Biochemist: Which surface of this Campylobacterales nucleotidyltransferase does the nanobody cover?

The target sequence is MNEKELILHKLILLKPEISKEYHITSIALFGSFARGEQTPNSDVDVLVDFSDTPDLLRFIELEEKIKAVLGRNVDLVPRRKLRAELFEQIENEKIAV

The starting nanobody is QVQLVESGGGVVQPGRSLRLSCAASGSTFDIFGIGWYRQAPGKQRELVASIFTVGDIPNYADSVKGRFTISRDNSKNTMYLQMNSLKPEDTAVYYCYAKQLGIRGGRVIRTVGYWGQGTQVTVSS

This is the structural model for those sequences.
Amino acid sequence: MNEKELILHKLILLKPEISKEYHITSIALFGSFARGEQTPNSDVDVLVDFSDTPDLLRFIELEEKIKAVLGRNVDLVPRRKLRAELFEQIENEKIAV
Amino acid sequence: QVQLVESGGGVVQPGRSLRLSCAASGSTFDIFGIGWYRQAPGKQRELVASIFTVGDIPNYADSVKGRFTISRDNSKNTMYLQMNSLKPEDTAVYYCYAKQLGIRGGRVIRTVGYWGQGTQVTVSS
């Protein structure tokens, strides 16, 4: 199982728990891992959307939980905080979980 | 890059108030979360209060709810923490924190957290 497939597998397994706890409506991998351009030191870029936006304390807690499961640094990006042009770029490369 | 500078700490008696300031400078675009942390001697740093900077309702740790108020003045790029009814257990170094999207060539390349240097708050009789 390659590194991208392992990351996706872990996210798929984690998704039910965190979706219930944090009101997540979608999770996707994007960035270098999604493009297959990652290095050994690359962060895992994760796009999330919520039906009920968490406060920053909860958001950081979620980021740390994902980081702990993946064993790598995670850049958790809230969909609703993105400018439109950034979102369009991410939509073109993302891999839904 | 973003620099955060806290001010307004000091020594006060229990039951009194202090107002902390966090001034942000540098490339402050695409900051999507700001907050206050504190660290008491021998303890881990804990999040005290936070907001997402666009349209979000402020949130507080249970230990400060009803006593502390976070606010901001966008014209000065400054965040505030109003601390009322201070207790000895509020004694700590208070740090301001901001979370930013790192953008290069129109792409999100990382998320970055920035810390201020801290300001000491001491509540003692």
């Amino acid at each position: 199982m390659n590194e991208k497939e392992l990351i996706l597998h872990k996210l798929i397994l984690l998704k039910p728990e965190i979706s219930k706890e944090y009101h997540i409506t979608s999770i996707a991998l994007f960035g270098s891992f999604a493009r297959g351009e990652q290095t050994p030191n690359s962060d895992v870029d994760v796009l999330v959307d919520f039906s009920d936006t968490p406060d920053l304390l909860r958001f950081i807690e979620l980021e740390e939980k994902i980081k702990a499961v993946l064993g790598r640094n995670v850049d958790l990006v809230p969909r609703r905080k993105l400018r439109a042009e950034l979102f369009e770029q991410i939509e073109n490369e993302k891999i839904a979980v | 890059q973003v620099q955060l500078v806290e001010s307004g700490g000091g020594v006060v008696q229990p039951g009194r108030s202090l107002r902390l300031s966090c001034a942000a400078s540098g490339s402050t675009f695409d900051i999507f979360g700001i907050g206050w942390y504190r660290q008491a001697p021998g303890k881990q740093r804990e999040l005290v209060a936070s907001i997402f900077t666009v349209g979000d309702i402020p949130n507080y740790a249970d230990s400060v709810k009803g006593r502390f108020t976070i606010s901001r003045d966008n014209s000065k790029n400054t965040m505030y923490l109003q601390m009322n009814s201070l207790k000895p257990e509020d004694t700590a170094v208070y740090y301001c924190y901001a979370k930013q999207l790192g953008i290069r060539g129109g792409r999100v390349i990382r998320t970055v957290g920035y810390w201020g240097q801290g300001t000491q708050v001491t509540v003692s009789s």

Structural biologist: It covers the target's helical residues L56, F59, I60 and E63, a strand from D75 to P78, the loop carrying K81 and R83, and a helix with L86 and E93. Numbering runs sequentially along each chain, without an antibody scheme. Every structure and change in binding here is predicted rather than measured.

Biochemist: Each trial mutates the template, the best nanobody so far. What does G33V+F52G+L101D+V108I do to complex formation?

Structural biologist: It is predicted to be strongly disfavoured, and the variant cannot be placed reliably. In the template, the binder's F52 lies against the target's D55, L56, F59 and K81, while its L101 meets the target's V77. Removing the ring and putting a charge beside valine could both be costly.

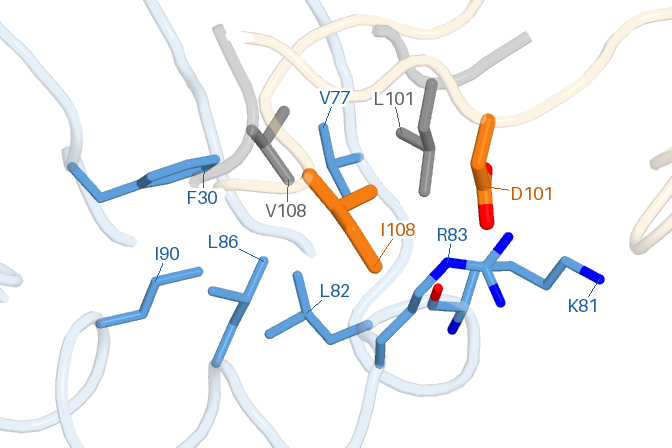
V108I and L101D near the target's F30 and V77, with old side chains gray, new ones orange and target residues blue. In every panel, a dashed line is a polar contact in that particular model; only those that persist from model to model count as bonds in the text.

Biochemist: Is G35D+F52L+D56L+V108L an improvement over the template?

Structural biologist: No, it is a large predicted step backward, with no trustworthy pose. The binder's D56 can no longer form its salt bridge with the target's K81, and G35D brings a carboxylate near the target's hydrophobic L56. Neither effect is isolated.

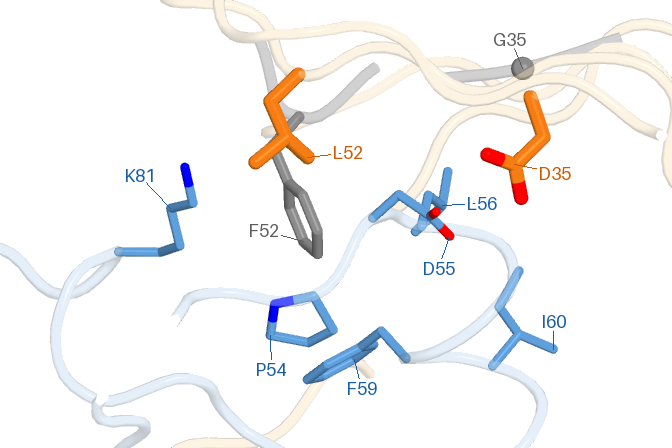
F52L and G35D, overlaid on the template's pose, with the target's L56, F59 and K81.

Biochemist: How does G33F+I34V+V108L look for binding?

Structural biologist: Poor; predicted binding deteriorates sharply and the placement is uncertain. The binder's G33 and I34 only graze the target's L56, and its V108 rests on the target's F30. The other mutations are conservative, so I suspect there is no room for a ring at 33.

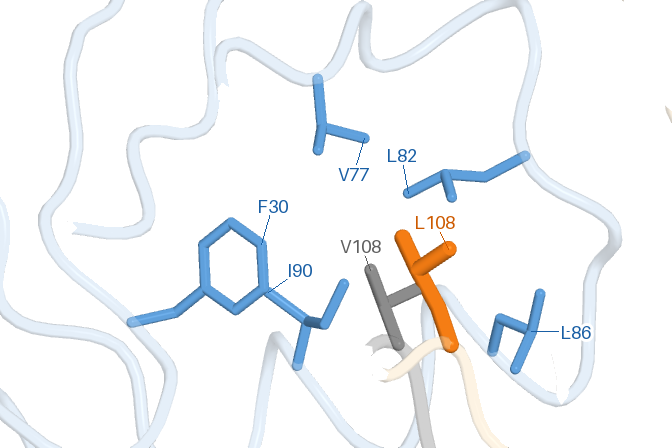
V108L, overlaid on the template's pose, with the target's F30, L86 and I90.

Biochemist: Could you say whether Y97N+L101R+G105R+R107H is favourable?

Structural biologist: It is very unfavourable in the prediction, leaving no dependable pose. The template's Y97 and L101 cover the target's I60 and V77, nonpolar side chains that polar replacements probably suit badly. The binder also gives up R107, which pairs with the target's E93, albeit near the like-charged R35.

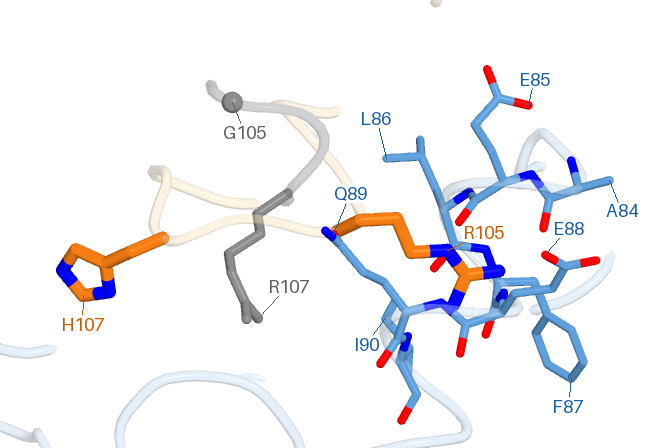
R107H and G105R, overlaid on the template's pose, with the target's L86 and Q89.

Biochemist: What do you predict for F32S+S50L+G106I+T111Y?

Structural biologist: Complex formation is predicted to be heavily disfavoured, and no clear arrangement emerges. Serine cannot match the binder's F32 in covering the target's F59, P78 and K81. The binder's T111 hydrogen-bonds to the target's D75, a short-range fit that tyrosine may be too long to keep.

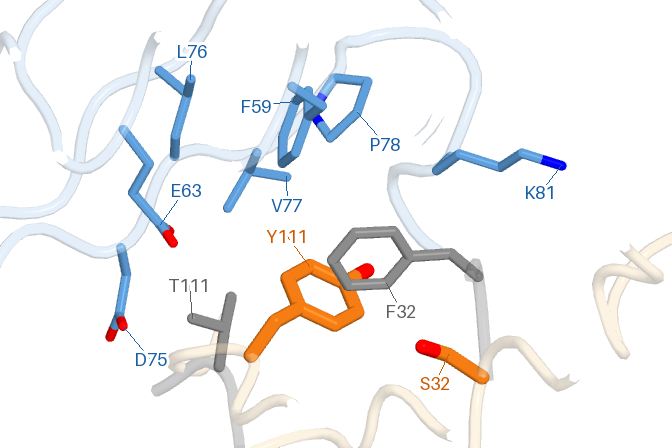
T111Y and F32S with the target's F59, D75 and P78.

Biochemist: Does Y97R+G105L+R107L improve on the template?

Structural biologist: No, it is predicted to be far worse, without a credible pose. Leucine at binder position 107 removes the repulsion from the target's R35, but also the salt bridge to its E93. Arginine at 97 meanwhile puts a charge where tyrosine meets the target's I60.

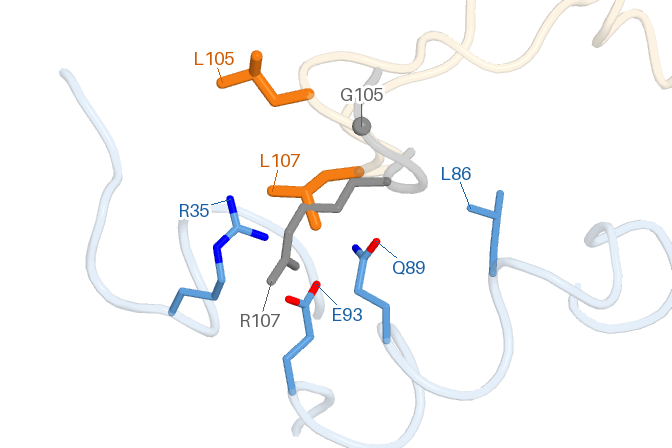
R107L and G105L with the target's R35, Q89 and E93.

Biochemist: How does G33N+D56T+R110G look?

Structural biologist: Poor, with a steep fall in predicted binding and an unresolved pose. The binder's R110 only brushes the target's D75, so little direct contact is at stake there. Losing the charge that pairs with the target's K81, or adding a side chain at binder position 33, seems likelier to matter.

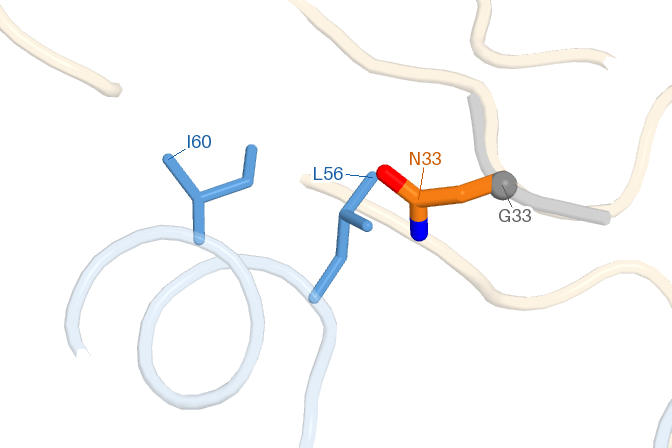
G33N, overlaid on the template's pose, with the target's L56 and I60.

Biochemist: Is F52H+V108W+R110H+T111I a favourable change?

Structural biologist: No, it is predicted to be highly unfavourable, and the binder finds no settled position. Isoleucine lacks the hydroxyl that T111 offers the target's D75. Histidine is more polar than the ring it replaces beside the target's L56 and F59, and tryptophan may crowd the target's F30.

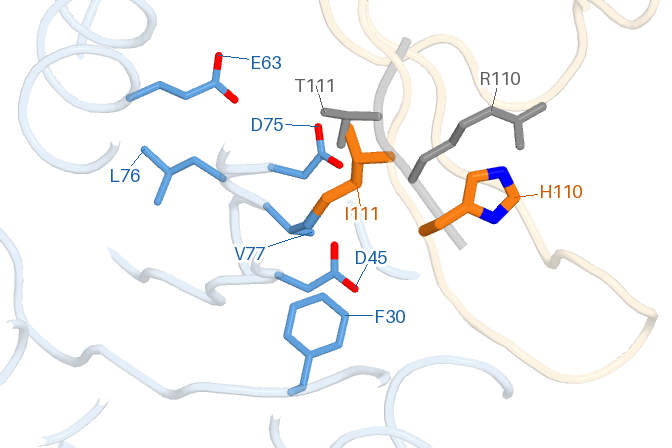
T111I and R110H with the target's D45 and D75.

Biochemist: What happens to complex formation with G33D+L101A+G105S+T111P?

Structural biologist: It is predicted to be strongly disfavoured, again without a reliable pose. Proline has neither a hydroxyl nor a backbone NH, so it probably disrupts bonding to the target's D75. Alanine has less reach toward the target's V77, and binder position 33 acquires a charge near the target's L56.

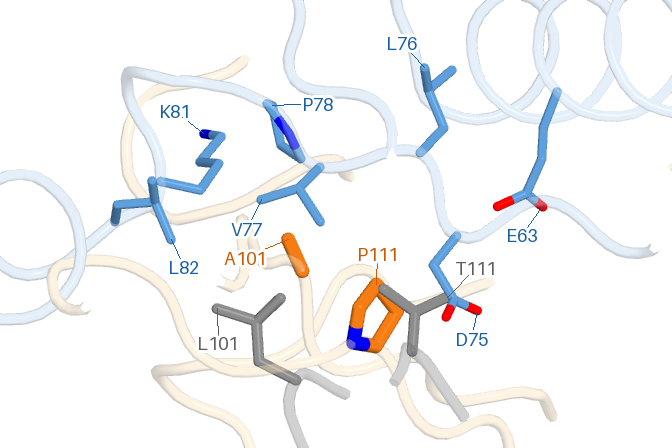
T111P and L101A, overlaid on the template's pose, with the target's D75 and V77.

Biochemist: Is D30W+F52W+V54Y an improvement?

Structural biologist: No, it is predicted to be on par, so the template stays. The binder's W30 trades a salt bridge with the target's R83 for contact with R83, E85 and L86. Its W52 still covers the target's L56 and F59 and hydrogen-bonds to the backbone of the target's P54. Its Y54 lies along the target's K81 and R83, but the backbone hydrogen bond to K81 is gone. Gains and losses may cancel.

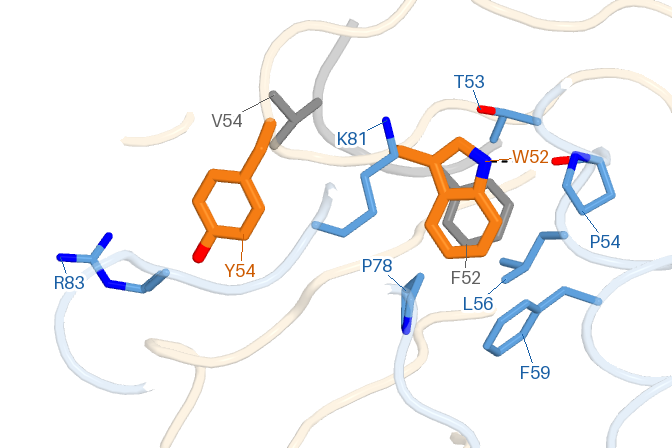
F52W and V54Y with the target's P54, F59, K81 and R83.

Biochemist: How does T53L+V54P+R110G look for binding?

Structural biologist: Promising: predicted binding improves, and this becomes the template. Binder position 53, previously without steady contact, now lays leucine against the target's K81. The binder's P54 meets the target's R80, giving up the backbone bond to K81. Its G110 stays marginal, while its F52 gains the target's P78, its V108 gains I90, and its T111 sits less closely on D75. Proline may stiffen CDR2 usefully, but the credit cannot be divided.

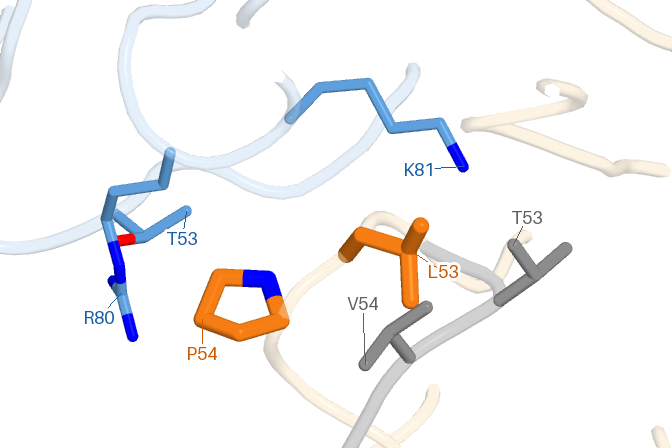
V54P and T53L, with the earlier binder overlaid on the new pose, beside the target's R80 and K81.

Biochemist: Could you say whether F32I+G113D is favourable?

Structural biologist: Yes, very favourable in the prediction, and both mutations are carried forward. The binder's I32 keeps the target's F59 and P78 but releases K81. Binder position 113 has no steady contact before or after. In CDR2, P54 now reaches the target's P78, and I57 reaches the target's P54 and D55. The smaller residue at 32 may let that loop settle closer, though G113D could contribute indirectly.

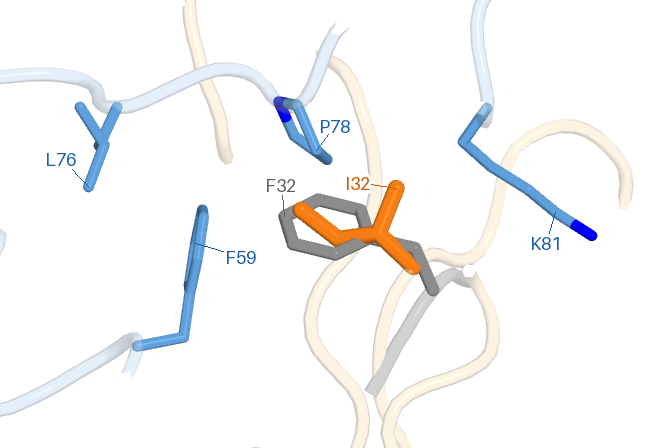
F32I with the target's F59, P78 and K81.

Biochemist: What do you predict for F52Y+G110P?

Structural biologist: Complex formation is predicted to be strongly disfavoured. Tyrosine keeps most of the contacts of the binder's F52 but loses the target's P78, as does the binder's P54. Proline at 110 hardly touches the target, yet the nearby V108 loses the target's L86 and I90. That suggests proline distorts CDR3, although the mutations are not separated.

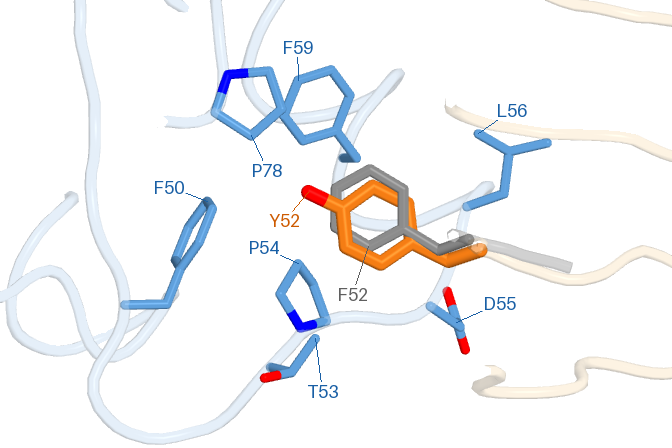
F52Y with the target's L56, F59 and P78.

Biochemist: Is I32T+V108P+G110Y better than the template?

Structural biologist: No, it is a big predicted step backward, with no dependable placement. Threonine brings a hydroxyl to where the binder's I32 touches the target's F59 and P78. The binder's V108 nestles among the target's F30, L86 and I90, and proline there, with glycine lost at 110, may reshape the loop.

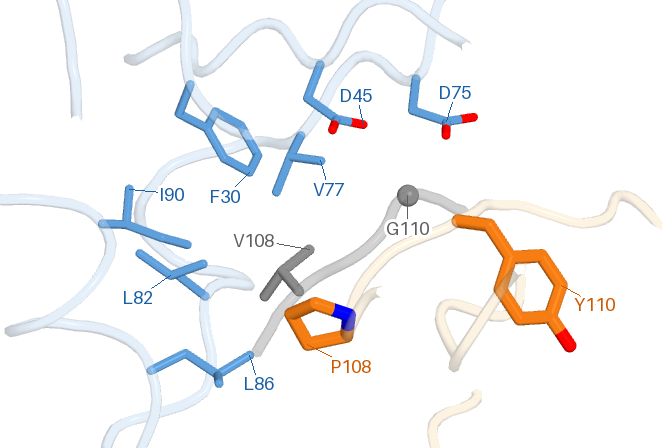
V108P and G110Y with the target's F30, D75, L86 and I90.

Biochemist: How does I31T+I34L+L101D look?

Structural biologist: Poor; modelled binding drops a long way and the pose is uncertain. The binder's I31 and I34 have little or no target contact. That points to L101D, which again sets a carboxylate against the target's V77, though effects on CDR1's shape remain possible.

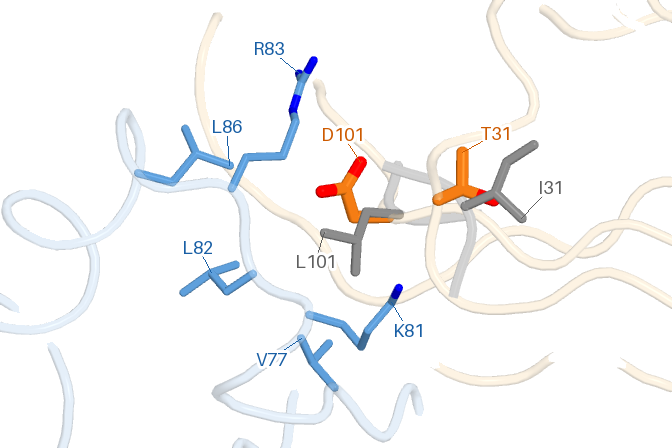
L101D and I31T with the target's V77 and L82.

Biochemist: Would D30S+I32L+G33H be favourable?

Structural biologist: No, it is predicted to be very unfavourable, with no convincing pose. Serine forfeits the salt bridge to the target's R83, but D30W does too, in a variant that holds level. Leucine changes the branching against the target's F59 and P78. My stronger suspicion is G33H, since every variant replacing that binder glycine fares badly, though always alongside other mutations.

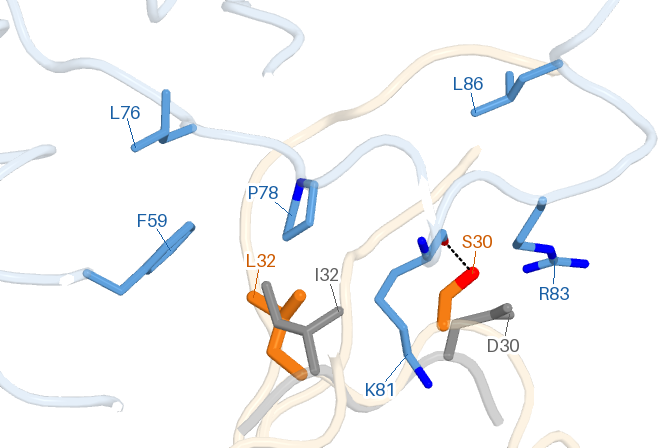
I32L and D30S with the target's F59, P78 and R83.

Biochemist: What does F29D+I31M+I57V+P58I do to complex formation?

Structural biologist: It is predicted to be favoured, and this variant becomes the template. The binder's V57 touches the target's T53, P54 and D55, just as isoleucine does. Binder positions 29 and 31 still have no steady contact, and 58 loses a faint one with the target's D55. The contacts do not explain the gain.

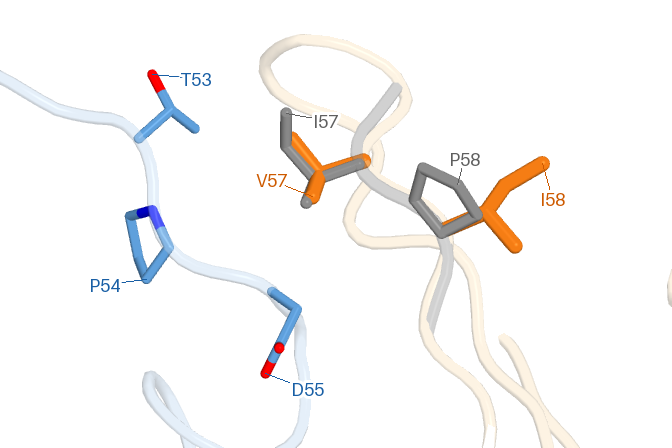
I57V and P58I with the target's T53, P54 and D55.

Biochemist: Is V57W+Y97S+L101F an improvement?

Structural biologist: No, it is predicted to be much worse. The binder's W57 adds a hydrogen bond to the backbone of the target's T53, and its F101 extends from the target's V77 and L82 to P78 and K81. But its S97 abandons the target's L56 and I60. The binder also loses the contact from I32 to the target's F59, the K99 salt bridge to E63 and the T111 hydrogen bond to D75. The bulkier rings may displace it from these anchors.

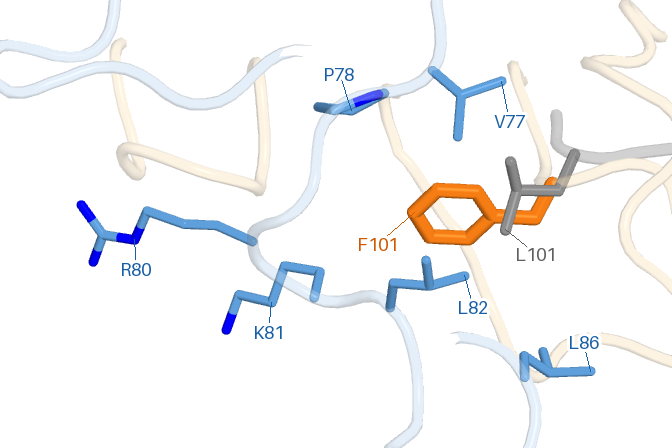
L101F with the target's V77, P78, K81 and L82.

Biochemist: How does D30N+F52Y+V57I+Y97T look for binding?

Structural biologist: Unremarkable, with predicted binding about unchanged, so the template stays. The binder's N30 hydrogen-bonds to the target's R83 in place of the salt bridge. Its Y52 loses the target's P78, its I57 loses P54, its T97 leaves L56 and I60, and its own P54 leaves P78 and R80. New contacts from the binder's M31 and L101 to the target's K81, and from its K99 to F59, may compensate. So neither F52Y nor losing Y97 is necessarily ruinous.

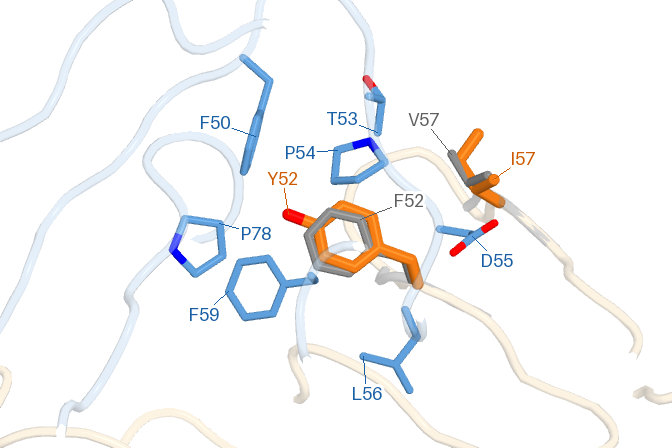
F52Y and V57I with the target's T53, D55, L56 and F59.

Biochemist: Which design is best overall?

Structural biologist: The one carrying T53L+V54P+R110G, F32I+G113D and F29D+I31M+I57V+P58I. It is predicted to bind far better than the starting nanobody, with a confidently modelled interface.

Its sequence is QVQLVESGGGVVQPGRSLRLSCAASGSTDDMIGIGWYRQAPGKQRELVASIFLPGDVINYADSVKGRFTISRDNSKNTMYLQMNSLKPEDTAVYYCYAKQLGIRGGRVIGTVDYWGQGTQVTVSS

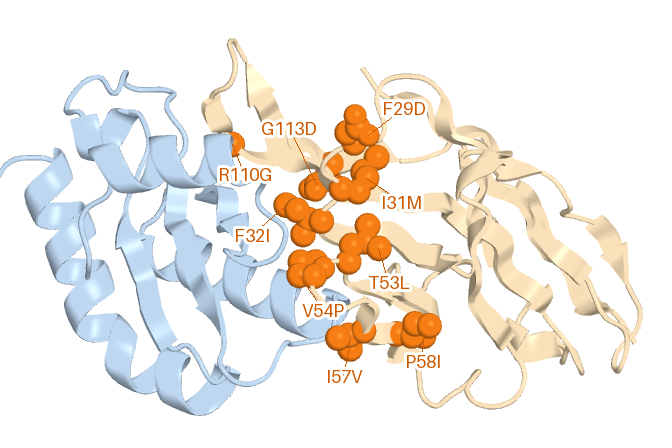
The final complex, with the target pale blue, the binder pale orange and side chains that differ from the start as orange spheres.

Biochemist: What does this target want from a binder?

Structural biologist: The predictions favour a hydrophobic centre: isoleucine at binder position 32 and an aromatic ring at 52 over the target's L56, F59 and P78 patch. In CDR2, they favour L53 and P54 along the target's P78 to K81, with a modest aliphatic residue at 57. In CDR3, they favour L101 on the target's V77 and L82, and V108 among its F30, L86 and I90.

Polar partners surround that centre: the binder's K99 for the target's E63, T111 for D75, R107 for E93 and, more flexibly, D30 for R83.

They argue against side chains at binder position 33, charge or a changed size at 101, replacing V108 or T111, and proline at 110. Every trial combines mutations, so these preferences are inferences, and extra contacts alone do not guarantee better predicted binding.